# Mutating a minibinder against a Nocardioides GAF and ANTAR domain-containing protein

The target was a GAF and ANTAR domain-containing protein from Nocardioides, possibly just one domain of it. Its binding site was a largely nonpolar helical surface bordered by strands and loops.

Target sequence: MDRQEFGRRLADAARGMSGNQGPGDTVRRIAEMAVELIDACDVAGVCVLRSSRHDTCAHSHVSLQLMDDLQHDLAEGPAMEDAPTADVVAVPDLAGDAPWPRWAAGVVERTGVRSYLGFRLFVERDSIGMLNLYAYEPGAFDHDDRLDGLVVAAHAAVALSATVQHDQMHTAISSRQLIGEATGILRERFSLTSEQAFAVLKRLSSQHNIKLFAVAQHVVETGTLPGSTTSITSTASATPTT

Starting minibinder, 78 residues: MSIHEAPTEFLLQMFDLIEDGDLEDDDDFEDFFDDFTDGELDEEFREFFEEAKGMFKMVFNFLKDADGDDDFFRRRRR

This is the structural model for those sequences.
């Protein structure tokens, strides 16, 4: 398949991703896209690295969860490299001379995959995950498959970065909507500007060690300020000193 | 342009420029990347695309220098 045809198929697949409902759905769709676009690829997986002890992974097939579990249990495998020497790793036969011999043996036994082609996903200088391609035949991945894998990996890096930020942004947008409602209530009832009403919410959050959205939710649901016996219809309590 | 479509559009344009001979070296890549992010992307997506620049540069380098995969078949274990 030439590069122009691959690009067209990638564009078709990318349009299908617009309906994704979060990071887990996005990584699963990327893994599915890899299998669809890369003829030599039988099964694919995407592993997302986080600050937690456990990485979050998604796969085109449920059997790949066992590969990730095995990697964790053995402390060995593509995602367990402390100081990787290459951003792209190819193992022609996992049943042969593999860099992770215990993990590779377990993977072959449990799934029958033989070829491996892995791509580190990174943003700036930080590794954020791995794109893992597998094939049942040994020596299945050629030069063009590496290019196609890099294309999918570049797409994955952007999509993962944006999806994580989208979840943070979606949480912030939902919080912003709630804060906006609370601000609106305070503006009407206490004759405040929007900036003044927001400053009231921020101060109450700090004073009571309560998250800003929780303060806003209290105001929206009850019509009162947290830690106050005074109705918000009587006087503003917004102006404590710093 | 949606954040999901932007990588595809970038890559398609990059492929065309390479085939036309209009994108030949690192300076050309940098100019194209900047033009795309400044002109084609909504502001809110620009940061994510900038963060992934290294991944796109790997694709460009692979197309310009087919030996970037010499280490693919080496044993990864020390």
């Amino acid at each position: 398949m030439d590069r122009q045809e691959f690009g067209r198929r990638l564009a078709d697949a990318a349009r299908g991703m617009s309906g994704n409902q979060g990071p887990g759905d996005t990584v699963r769709r990327i893994a599915e896209m890899a299998v669809e676009l890369i003829d030599a690829c039988d099964v694919a997986g995407v592993c997302v690295l986080r600050s937690s002890r456990h990485d979050t992974c998604a796969h085109s097939h449920v059997s790949l969860q066992l590969m990730d579990d095995l990697q964790h249990d053995l402390a060995e495998g593509p995602a367990m490299e402390d100081a990787p020497t290459a951003d792209v790793v190819a193992v022609p036969d996992l049943a042969g001379d593999a860099p992770w011999p215990r993990w590779a043996a377990g993977v072959v036994e449990r799934t029958g995959v033989r070829s491996y082609l892995g791509f580190r996903l990174f943003v700036e200088r930080d590794s954020i995950g791995m794109l893992n391609l597998y094939a049942y035949e040994p020596g299945a991945f050629d030069h063009d498959d590496r290019l196609d894998g890099l294309v999918v990996a570049a797409h994955a890096a952007v999509a993962l970065s944006a999806t994580v930020q989208h979840d943070q942004m979606h949480t912030a947008i939902s919080s912003r909507q709630l804060i906006g409602e609370a601000t609106g209530i305070l503006r009407e009832r206490f004759s405040l500007t929007s900036e003044q009403a927001f400053a009231v919410l921020k101060r109450l959050s700090s004073q009571h060690n309560i998250k800003l959205f929780a303060v806003a939710q209290h105001v929206v649901e009850t019509g009162t300020l947290p830690g106050s016996t005074t109705s918000i219809t009587s006087t503003a309590s917004a102006t404590p000193t710093t | 342009m949606s954040i999901h479509e932007a990588p595809t559009e970038f890559l398609l344009q990059m492929f065309d420029l390479i085939e036309d001979g209009d994108l030949e070296d690192d300076d050309d890549f940098e100019d194209f990347f900047d033009d795309f992010t400044d002109g084609e992307l909504d502001e809110e997506f620009r940061e994510f695309f900038e963060e992934a620049k290294g991944m796109f540069k790997m694709v460009f380098n692979f197309l310009k220098d087919a030996d970037g995969d010499d280490d693919f078949f080496r044993r990864r274990r020390r």

The binder's first helix lay against the target's N-terminal helix and reached target V151, H155 and V158. Its third helix ran along the target from H143 to Q165, beside the target loop containing F122, V123 and E124.

All structures and effects on binding described here were computed, not measured in a laboratory. Each design was built on and compared with the best one so far, called the reference. Mutations always refer to the binder.

## F62Y and R75K

Our model estimated that F62Y with R75K left binding about the same. Binder F62, in the third helix, had rested against target H143, R146, L147 and L150. Tyrosine kept most of that packing and hydrogen-bonded to H143, including its backbone, to no evident benefit. Loop position 75 had no lasting contact with either side chain. The starting design remained the reference.

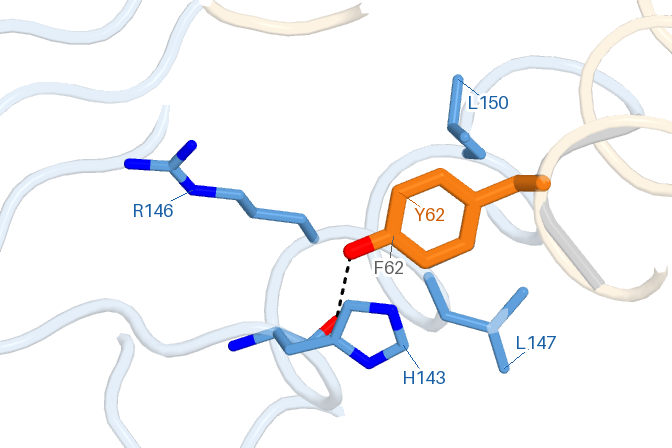
F62Y beside target H143, R146, L147 and L150, with the old side chain gray, the new one orange and target residues blue. These views use one predicted model apiece and draw its polar contacts as dashes; the text counts only contacts that most of the models share.

## A66D

In a word, the prediction for A66D was neutral. This loop alanine only grazed target H143, and aspartate did the same. The added charge found no firm partner at the edge of the site, and the mutation was not kept.

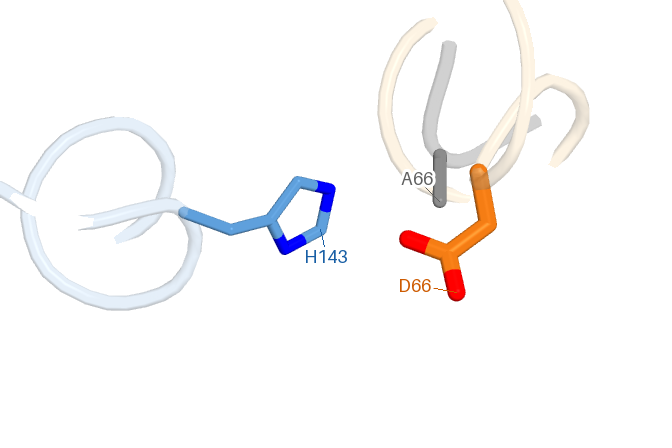
A66D beside target H143.

## A66S and R77V

Set against the reference, A66S with R77V roughly matched it in predicted binding. Serine gave up the faint contact with target H143, while loop position 77 had no stable partner before or after. The contact with H143 thus seemed dispensable for position 66. Neither mutation was retained.

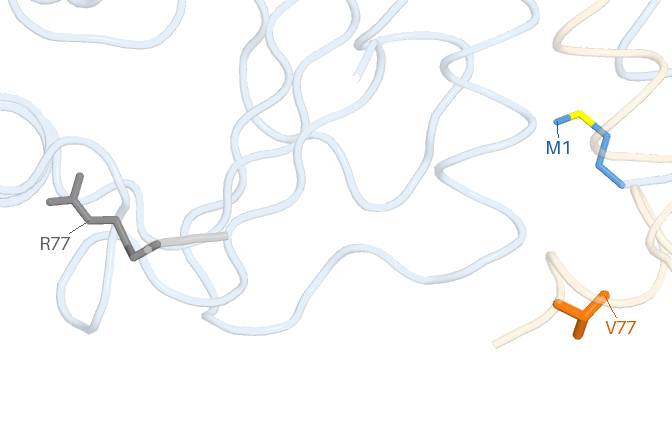
R77V with target M1, the old binder laid onto the new pose.

## E19R and F62V

My read of the prediction for E19R with F62V was a probable loss in affinity. Position 19, in the first helix, made no steady contact with either charge. At position 62, valine reached only target L147, giving up H143, R146 and L150. Binder E51 also lost its hydrogen bond to target S161.

Removing the broad aromatic ring was the likelier cause, since a short, branched side chain cannot cover the same surface, but an effect of E19R could not be excluded. Both were discarded.

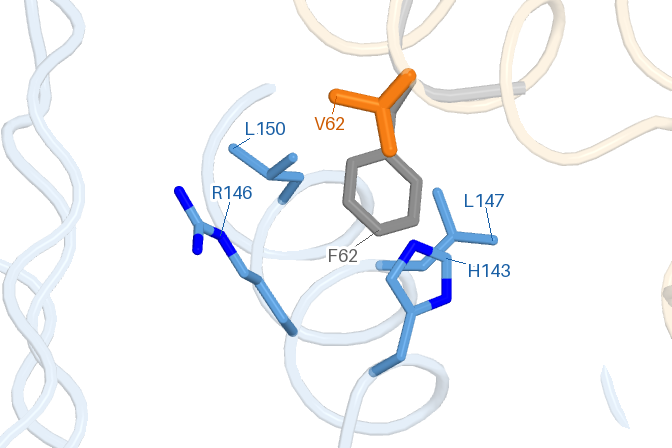
F62V beside target H143, R146, L147 and L150.

## R77S

Variant R77S, modelled against the target, showed no real change in affinity. Neither arginine nor serine engaged the target consistently from this loop, so there was apparently little to lose. The reference stood.

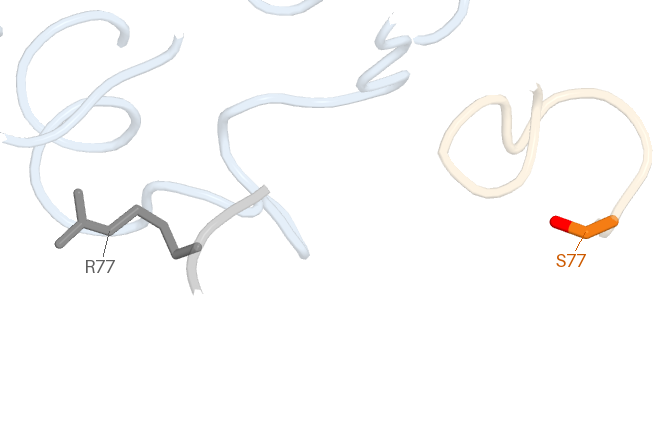
R77S, with the old binder laid onto the new pose and no target residue close enough to draw.

## R74Q

As for R74Q, predicted binding was essentially unaffected. Glutamine removed a positive charge from the same C-terminal stretch, but neither residue had a regular partner on the target. It was not carried forward.

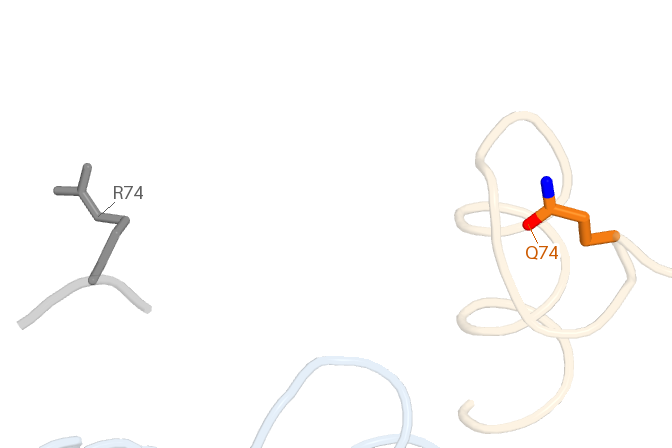
R74Q, with the old binder overlaid on the new pose and no target residue within drawing range.

## F48A and E51N

Our model estimated that F48A with E51N boosted binding. Both sat in the third helix. Binder F48 had touched target S161, A162 and Q165, and alanine kept S161 and A162. Binder E51 had lain against target V123 and E124, with a backbone-to-backbone hydrogen bond to E124 and a hydrogen bond to S161. Asparagine preserved these interactions while removing the negative charge close to E124.

Relief of that repulsion was a plausible explanation. The pose also shifted, and the smaller alanine may have let the helix settle differently. Neither mutation was tried alone, so the credit belonged to the pair. This design became the reference.

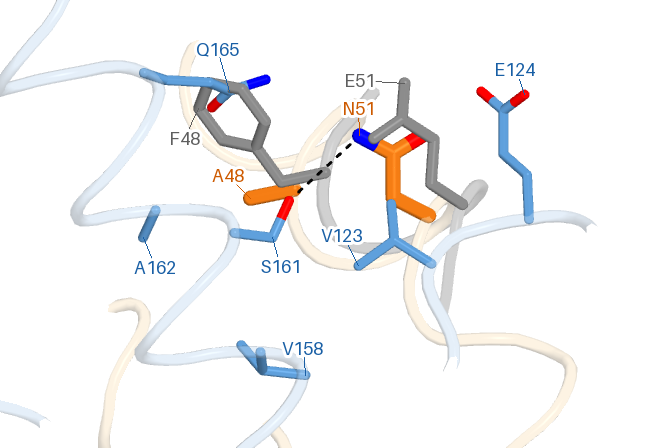
E51N and F48A beside target V123, E124, V158, S161, A162 and Q165.

## M55N

Summed up in a word, the prediction for M55N was better. Binder M55, in the third helix, had nestled against target L121, F122, A153, A154 and A157. Asparagine still touched the alanines and now hydrogen-bonded to the backbone of target R120 and F122. Its amide can both donate and accept hydrogen bonds, which probably suited the backbone groups available where the target's strand became a loop. A site lined with nonpolar side chains can still offer polar partners.

Elsewhere, binder T8 gained a hydrogen bond to the backbone of target L10, binder L11 moved from target V151 to F6 and L10, and binder L63 left target L147. M55N joined F48A and E51N in the reference.

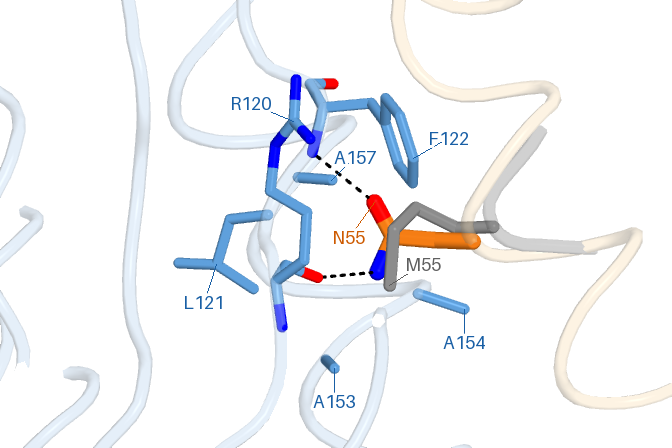
M55N beside target R120, L121, F122, A153, A154 and A157.

## F62Y and R77S

Compared with the new reference, F62Y with R77S came out level in predicted binding. Binder F62 had contacted target H143, L147 and L150. Tyrosine kept the leucines, reached R146 and hydrogen-bonded to the H143 backbone, while binder F72 lost its contact with R146. These changes may have offset each other. Position 77 remained unengaged, and the pair was dropped.

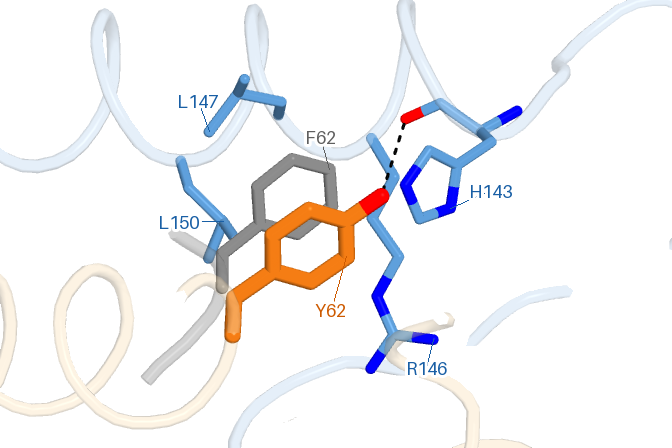
F62Y with target H143, R146, L147 and L150.

## F73V

I read the prediction for F73V as probably no real difference. Neither side chain held on to the target from this loop position. Contacts changed elsewhere, with binder L63 regaining target L147 and binder L11 losing target F6, but the reference stayed as it was.

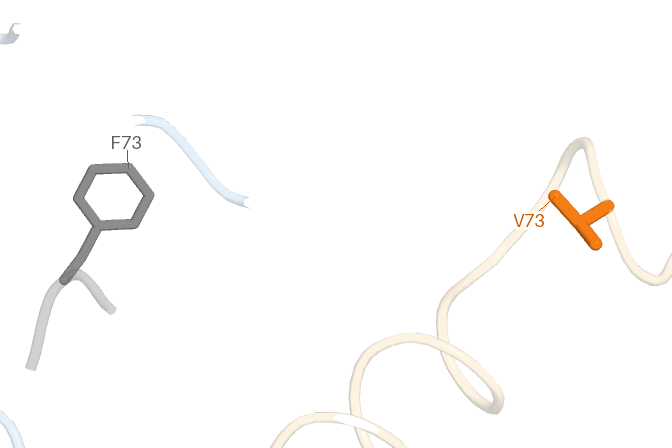
F73V, with the old binder laid onto the new pose and no target residue near enough to show.

## T8S and F15E

The variant with T8S and F15E showed about the same computed affinity. In the first helix, binder T8 had hydrogen-bonded to target H155 and the backbone of L10, whereas serine merely brushed target G7, A11 and H155. Binder F15 had covered target D2, R3 and F6, whereas glutamate kept only R3, forming a salt bridge with it.

The pose shifted, and binder E5 gained a salt bridge with target R15. New charge pairs may have compensated for the lost packing and hydrogen bonds. Neither mutation was kept.

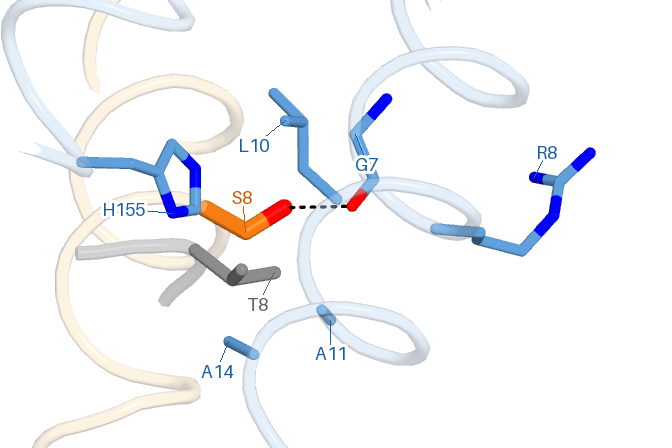
T8S beside target G7, R8, L10, A11, A14 and H155.

## F62Y

With F62Y alone, modelled binding was largely unaffected. Tyrosine again kept phenylalanine's contacts with target L147 and L150, added R146 and bonded to the H143 backbone. The pose shifted, and binder F72 again lost R146. Unaccompanied, this mutation showed that an extra hydrogen bond need not bring a predicted gain. The reference kept phenylalanine.

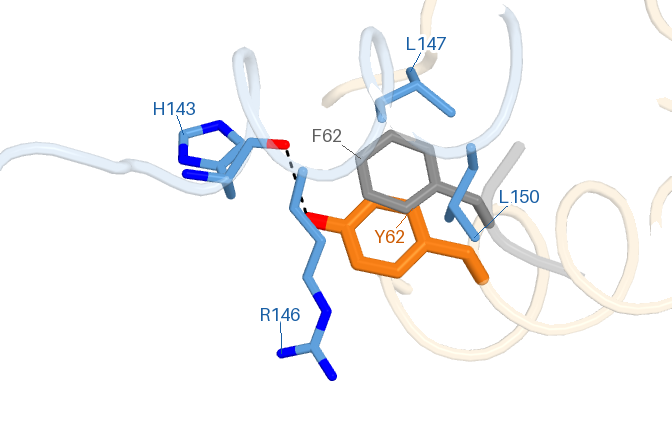
F62Y next to target H143, R146, L147 and L150.

## P7A

Our model estimated that P7A did not appreciably change binding. Proline, in the first helix, had touched target H155 and V158, and alanine retained only H155. Binder T8 lost its hydrogen bonds while binder H4 gained one to H155, perhaps an even exchange. Proline stayed.

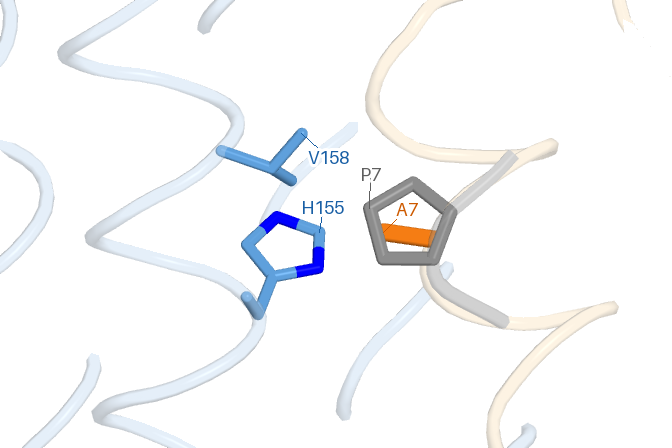
P7A beside target H155 and V158.

## H4S and A66G

One word covered the prediction for H4S with A66G: neutral. Binder H4, in the first helix, had only skimmed target A14, M17 and H155, while serine sat against target A14 and R15 in a shifted pose. Glycine at loop position 66 lost the marginal contact with target H143. Neither original side chain seemed essential, and the reference was unchanged.

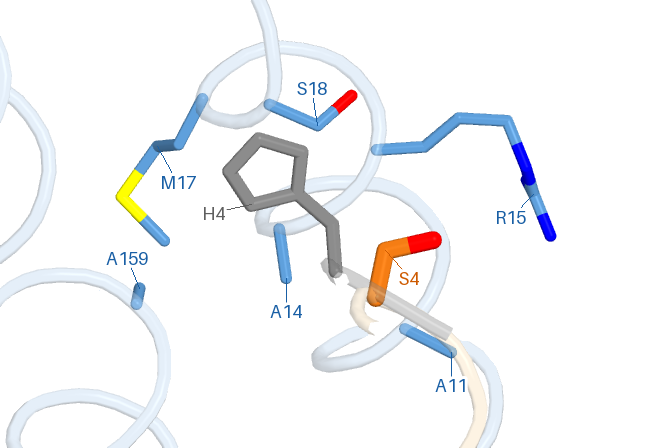
H4S beside target A11, A14, R15, M17, S18 and A159.

## F15G

Against the reference, F15G held about even in predicted binding. Glycine lost the ring's contacts with target D2, R3 and F6. As the pose shifted, binder H4 gained target A11, A14 and R15, while binder T8 lost target L10. The contacts did not clearly explain why removing a whole ring was tolerated. The mutation was not adopted.

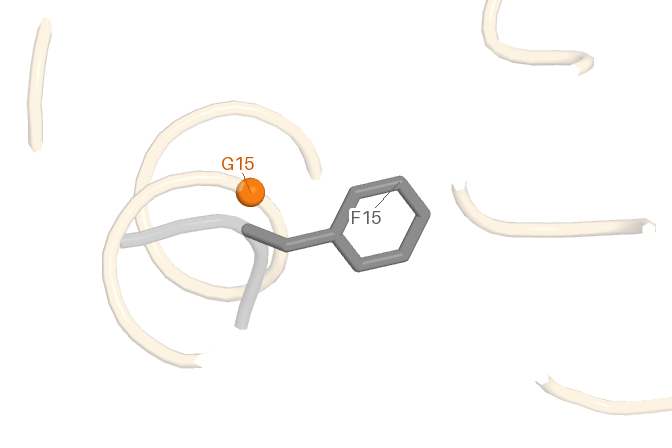
F15G, with the old binder laid onto the new pose and no target residue close enough to draw.

## N51W

My read of the prediction for N51W was a large loss in affinity. Binder N51 had fitted against target V123 and E124, hydrogen-bonding to the V123 backbone and to target S161. With tryptophan, the model could not place the binder reliably, so no new contacts could be read. The bulky ring probably did not fit between the target's loop and helix, and could not reproduce the amide's bonding. It was rejected.

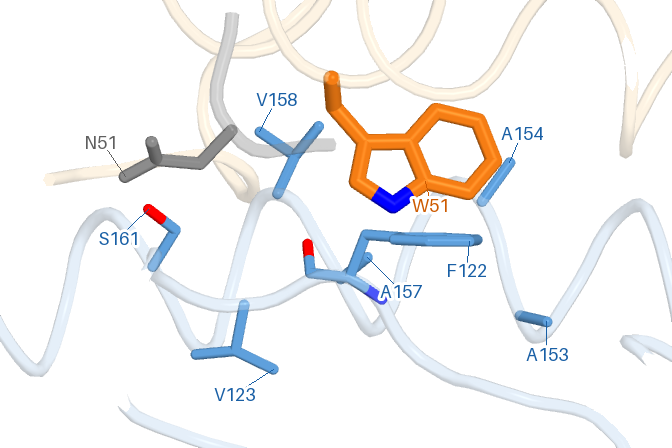
N51W laid onto the earlier design's pose, with target F122, V123, A153, A154, A157, V158 and S161.

## The final design

The best design carried F48A, E51N and M55N. It was predicted to bind far better than the starting design, and its interface was modelled with confidence.

Final sequence: MSIHEAPTEFLLQMFDLIEDGDLEDDDDFEDFFDDFTDGELDEEFREAFENAKGNFKMVFNFLKDADGDDDFFRRRRR

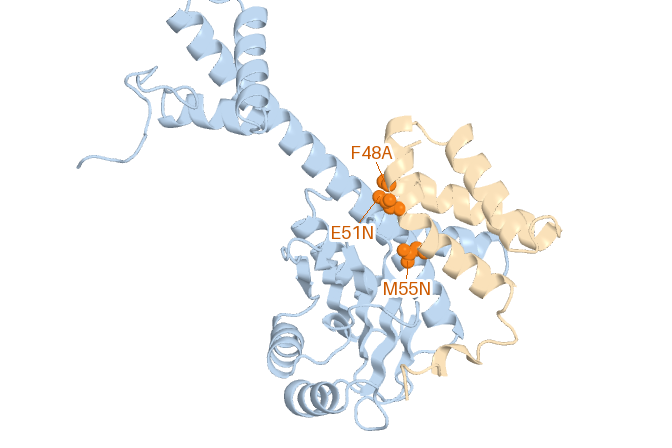
The final complex, with the target pale blue, the binder pale orange and side chains that differ from the start as orange spheres.

## What this target wants from a binder

The predictions favored small, neutral amides on the binder's third helix, facing the target's strand and loop. Binder N55 bonded to the backbone of target R120 and F122, and binder N51, favored together with a small A48, linked target V123 and S161. Around them, nonpolar binder A52, F56, M58 and V59 covered the target helix from L150 to V158, although these positions were never varied. At binder position 62, either phenylalanine or tyrosine suited target L147 and L150.

The binder's first helix made contacts but tolerated the mutations tried, and changes in its C-terminal loop offered no predicted gain. The predictions argued most strongly against a bulky residue at binder position 51. More tentatively, because the evidence came from paired mutations, they also disfavored a negative charge there, next to target E124, and a small side chain at position 62.